Biochemist: The target is an integron cassette protein from Oxalobacteraceae: MKNEIRVARAEITSIDSQGFWLRCHREELYLPFAMYPWFEDATVAQLCRVECFGDTCLYWPGLDLELSVESIRLSMSAPQRNPPNLS
The starting binder is this nanobody: EVQLVESGGGVVQPGGSLRLSCAASGFTFSNANLYWYRQAAGIERELIASISTGGYTAYVDSVKGRFTISRDNSENTMYLQMNSLRAEDTGLYYCTAIDLRRYGTRIRDYSYWGQGTLVTVSS

Structural biologist: All structures and outcomes here are computed rather than measured, with each predicted complex judged at its interface.

Biochemist: Numbering sequentially along each chain, the first candidate is L100V in the binder's CDR3. What happens?

Structural biologist: L100 rests against the target's W38. With valine, computed binding is essentially unchanged, so the starting design remains the parent sequence, the one we build on and compare against. Valine still reaches W38, which suggests a shorter hydrophobic side chain is enough for that contact, although the binder's pose shifts.

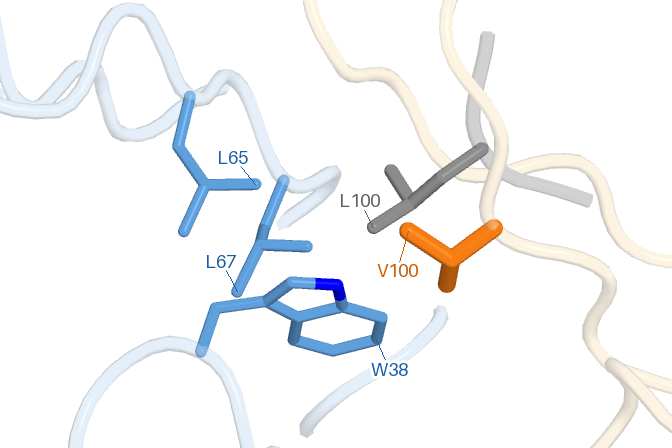
L100V, with the old side chain in gray, the new one in orange, and target residues W38, L65 and L67 in blue. Throughout, dashed lines are the polar contacts of just the one model drawn; the text counts only contacts that most of the models share.

Biochemist: What about R106Y, in the same loop?

Structural biologist: R106 lies against the target's Y59 and forms a salt bridge with its E66. The swap scores above the parent sequence and is carried forward. Tyrosine touches target residues Y59, D64 and E66, hydrogen bonds to E66, and uses its backbone to bond to D64. That broader fit probably outweighs losing both the salt bridge and a hydrogen bond from binder Y37 to the target's L74 backbone.

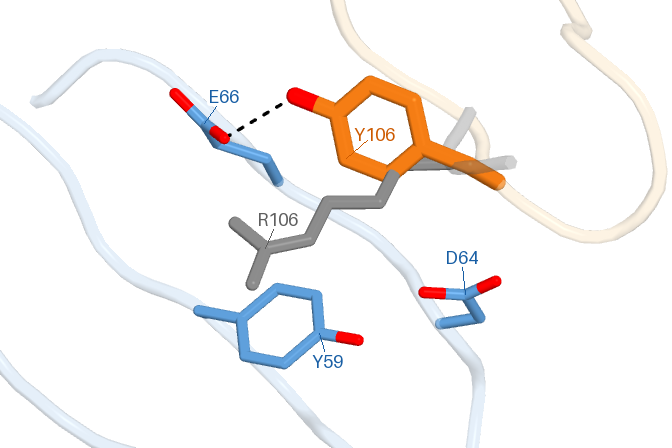
R106Y beside target residues Y59, D64 and E66.

Biochemist: How does D109A fare?

Structural biologist: D109, also in CDR3, pairs its backbone with that of target E66, touches L67 and S68, and hydrogen bonds to S68 and S71. The predicted effect is strongly negative, so aspartate stays. The model finds no reliable placement for this candidate. Alanine has no side-chain oxygens to accept hydrogen bonds, so the loop may lose an anchor.

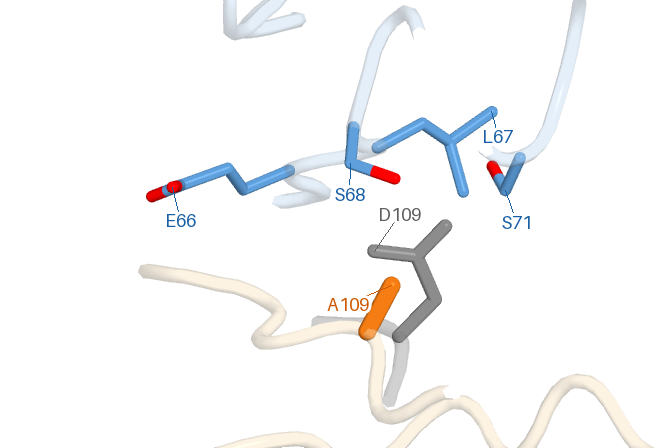
D109A laid onto the parent sequence's pose, with target residues E66, L67, S68 and S71.

Biochemist: And D109H, replacing that same link to the target's serines?

Structural biologist: Computed binding goes down sharply, and the swap is dropped. There is no dependable pose to read contacts from. Histidine can hydrogen bond, but it is bulkier and lacks the negative charge. Together with alanine, it suggests this site suits a compact carboxylate.

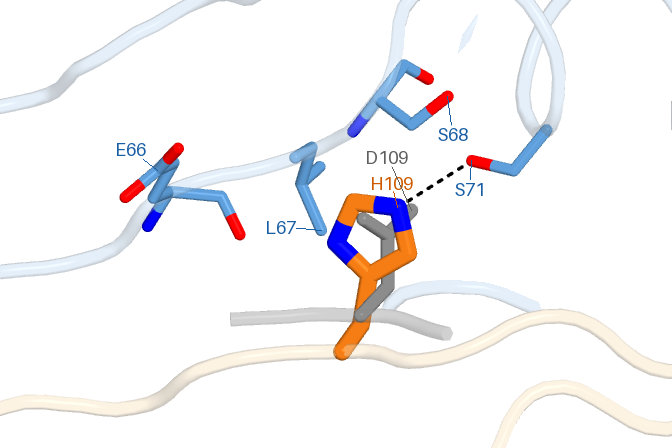
D109H with target residues E66, L67, S68 and S71.

Biochemist: Further along CDR3, what does S111I do?

Structural biologist: S111 has no consistent contact with the target. Isoleucine is predicted to boost binding and joins the parent sequence. It settles against E70, S71 and L74 on a target helix, and binder Y37 regains its hydrogen bond to the L74 backbone. The larger, nonpolar side chain probably covers surface that serine leaves open.

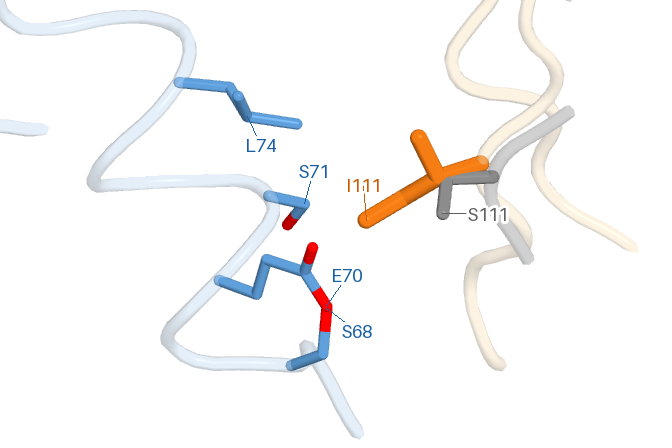
S111I near target residues S68, E70, S71 and L74.

Biochemist: Suppose the binder takes Y106E.

Structural biologist: In the current parent sequence, Y106 touches and hydrogen bonds to the target's D64 and E66. This candidate is far less likely to bind, by the model, and is set aside. Glutamate still touches D64 but puts a negative charge near E66, so repulsion is a likely cause. Binder D109 also loses its backbone bond to E66, although binder I107 gains contact with target W38.

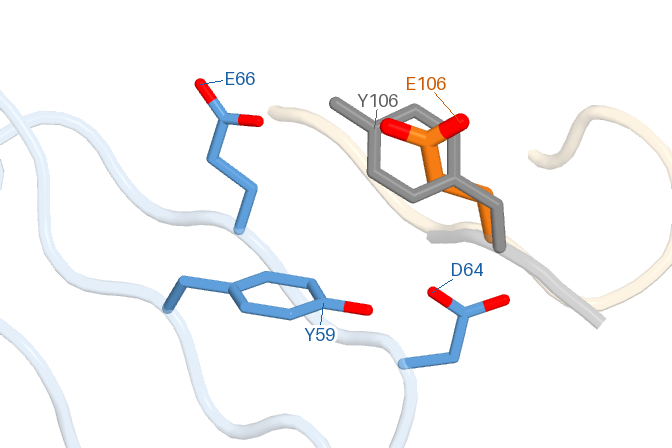
Y106E with target residues Y59, D64 and E66.

Biochemist: What about Y106N, facing that same acidic pair?

Structural biologist: It scores below the parent sequence, so tyrosine stays. Asparagine touches and hydrogen bonds to target D64 but does not engage E66, which forms a salt bridge with binder R108 instead. A neutral amide avoids glutamate's repulsion, yet seems too small to span the surface that tyrosine covers.

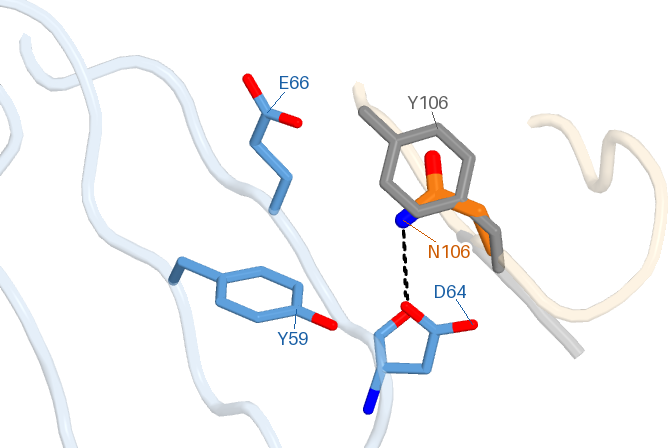
Y106N alongside target residues Y59, D64 and E66.

Biochemist: And Y106R, which returns the original residue?

Structural biologist: It again replaces tyrosine's contacts with target D64 and E66. Computed binding falls steeply, and the swap is rejected. No trustworthy pose emerges, even though arginine forms a salt bridge here in the starting design. The binder now carries I111, so context may matter, but the contacts don't explain a drop this large.

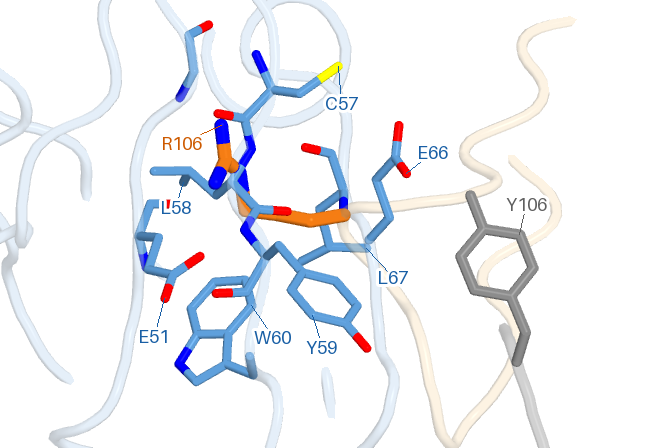
Y106R laid onto the parent sequence's pose, with target residues including Y59, W60, E66 and L67.

Biochemist: Next door in CDR3, how does I107L do?

Structural biologist: I107 hydrogen bonds backbone to backbone with D64 and E66 on a target strand, and leans on L65 between them. The predicted effect is neutral, and isoleucine is retained. Leucine keeps all those interactions, which suggests either hydrophobic shape serves. Elsewhere, binder Y106 gains contact with target Y59, while binder D109 loses a hydrogen bond to target S68.

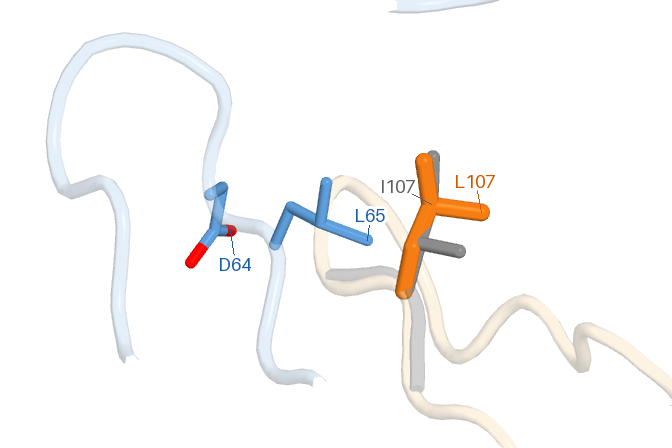
I107L beside target residues D64 and L65.

Biochemist: What happens with I107P, at that same strand pairing?

Structural biologist: It is predicted to diminish binding greatly, so the parent sequence stands. The model cannot place this binder with confidence. Proline lacks the backbone amide hydrogen and restricts backbone shape, so it probably breaks the pairing that isoleucine and leucine both support.

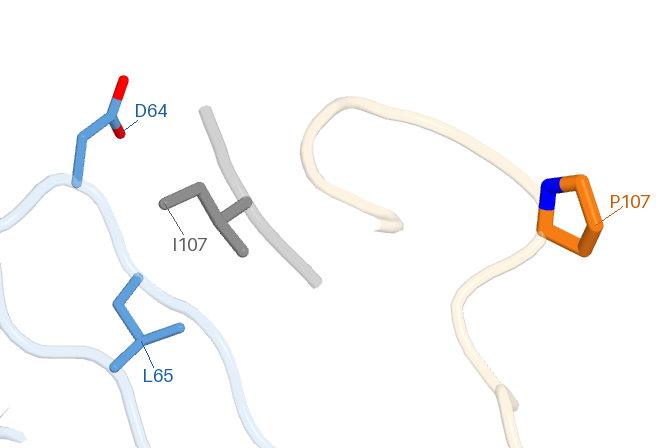
I107P laid onto the parent sequence's pose, with target residues D64 and L65.

Biochemist: Back at binder position 100, what about L100F?

Structural biologist: Leucine's partner on the target is W38. With phenylalanine, computed binding goes up, and this becomes the parent sequence. The ring contacts target Y36, W38 and L67, apparently filling a hydrophobic patch that leucine and valine only partly reach. Binder Y106 and I107 also pick up target Y59 and W38, respectively, while binder D109 gives up a hydrogen bond to S68.

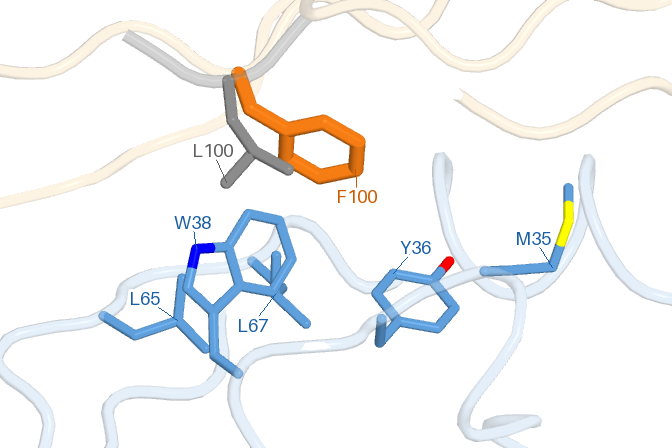
L100F among target residues M35, Y36, W38, L65 and L67.

Biochemist: Moving to the binder's CDR2, what does G54E do?

Structural biologist: G54 makes no lasting contact with the target. The candidate scores about level with the parent sequence, so glycine remains. Glutamate finds no steady partner either, presumably because this position is too far from the target.

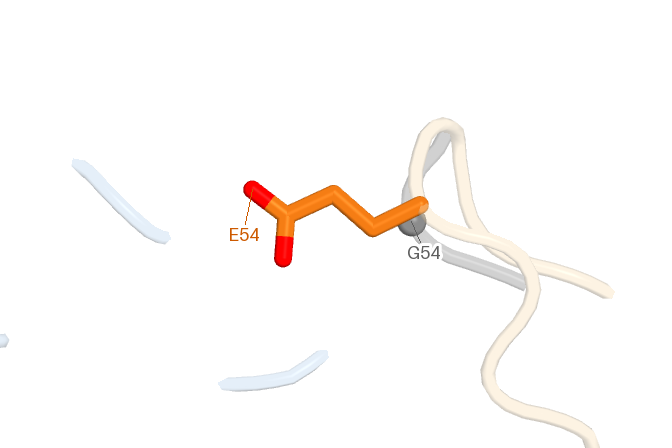
G54E, with no target residue close enough to be drawn.

Biochemist: And N33V, in CDR1?

Structural biologist: N33 touches the target's M35 and hydrogen bonds to its backbone. The predicted effect is negative, and the swap is not kept. Valine still touches M35, but its side chain cannot make that bond, which likely accounts for the loss. Binder Y35 also slips off M35. New contacts from binder Y35 and I98 to target L74, and a restored bond from binder D109 to S68, apparently don't compensate.

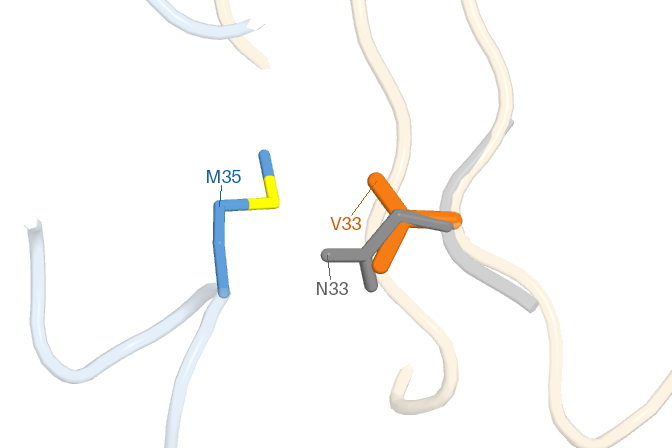
N33V beside target residue M35.

Biochemist: How does F100Y compare in CDR3?

Structural biologist: F100 sits against target Y36, W38 and L67. By the model, the tyrosine version is about as likely to bind, so phenylalanine stays. Tyrosine holds W38 and L67 but loses Y36. The aromatic ring seems to do the work, with no net benefit from the hydroxyl.

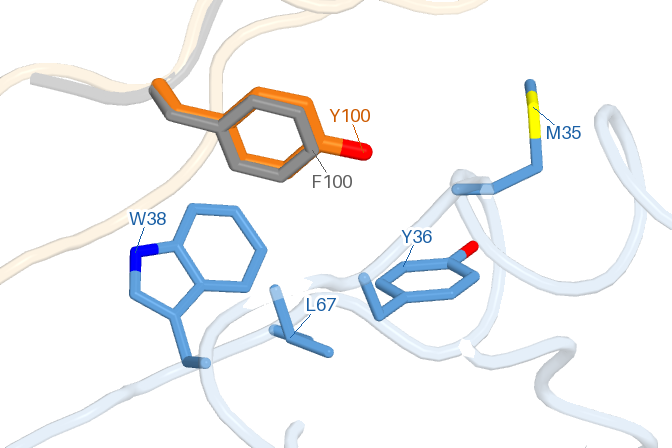
F100Y among target residues M35, Y36, W38 and L67.

Biochemist: What does N33F do in CDR1?

Structural biologist: It replaces the asparagine that touches target M35 and bonds to its backbone. The candidate scores far below the parent sequence and is discarded. Phenylalanine touches M35 but, like valine, lacks the hydrogen bond. Its bulk may also displace neighbors: binder Y35, S52 and Y56 lose their packing against target S75, M35 and A34, respectively. That appears to outweigh binder I98 reaching M35 and binder D109 regaining a bond to S68.

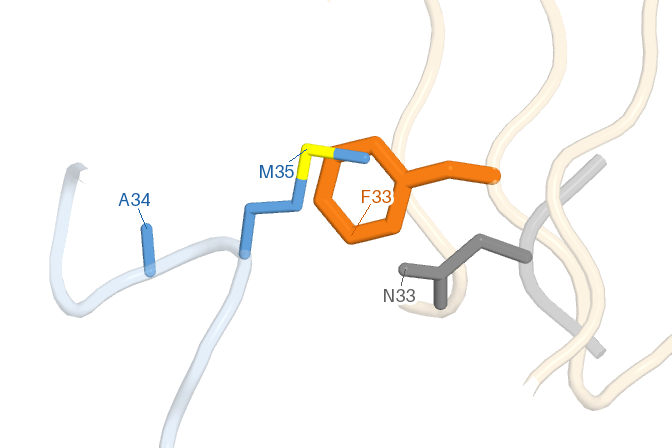
N33F with target residues A34 and M35.

Biochemist: And Y56V, in CDR2?

Structural biologist: Y56 rests on the target's A34. Computed binding holds roughly steady, and the parent sequence keeps tyrosine. Valine reaches A34 too, so this contact doesn't seem to need a ring.

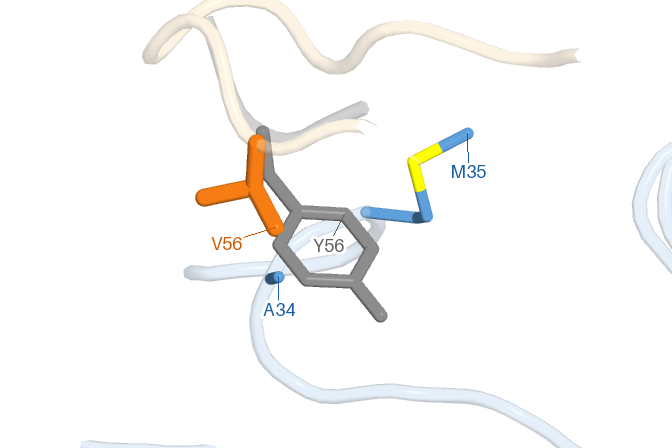
Y56V near target residues A34 and M35.

Biochemist: Which design is best overall?

Structural biologist: The one carrying R106Y, S111I and L100F. It scores far above the starting nanobody, and its interface is predicted with confidence. Its sequence is: EVQLVESGGGVVQPGGSLRLSCAASGFTFSNANLYWYRQAAGIERELIASISTGGYTAYVDSVKGRFTISRDNSENTMYLQMNSLRAEDTGLYYCTAIDFRRYGTYIRDYIYWGQGTLVTVSS

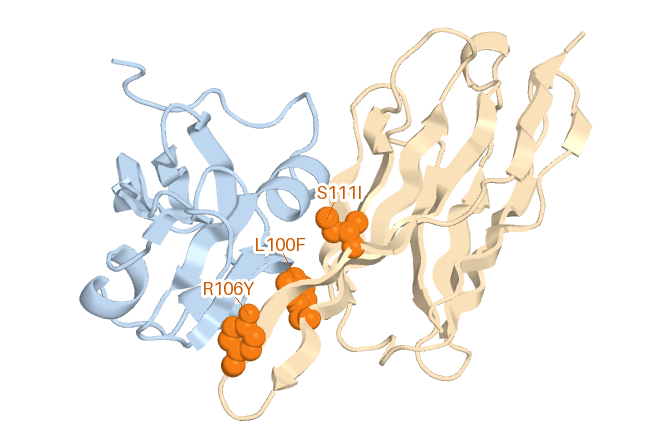
The whole final complex, with the target in pale blue, the binder in pale orange, and the side chains that differ from the start as orange spheres.

Biochemist: So what does this target want from a binder?

Structural biologist: The predictions favor a CDR3 that pairs with the target strand around D64 to E66 and covers the nonpolar surface nearby. On the binder, that means isoleucine or leucine at 107, with its backbone free to hydrogen bond, and aspartate at 109 to meet the target's S68 and S71. They favor tyrosine at 106 across the target's Y59, D64 and E66, an aromatic ring at 100 against its W38 and L67, and isoleucine at 111 on the helix bearing L74.

Outside CDR3, they favor asparagine at binder position 33, bonded to the target's M35 backbone. Binder Y35 and framework residues Y37, L47 and W113 contact the target between L74 and S77, though no swap tests them. Binder position 54 tolerates glutamate, and 56 tolerates valine.

The predicted choices to avoid are proline at 107, alanine or histidine at 109, valine or phenylalanine at 33, and glutamate, asparagine or arginine at 106. Overall, the model favors added hydrophobic bulk where it reaches more target surface while preserving the hydrogen bonds made by binder positions 33, 107 and 109.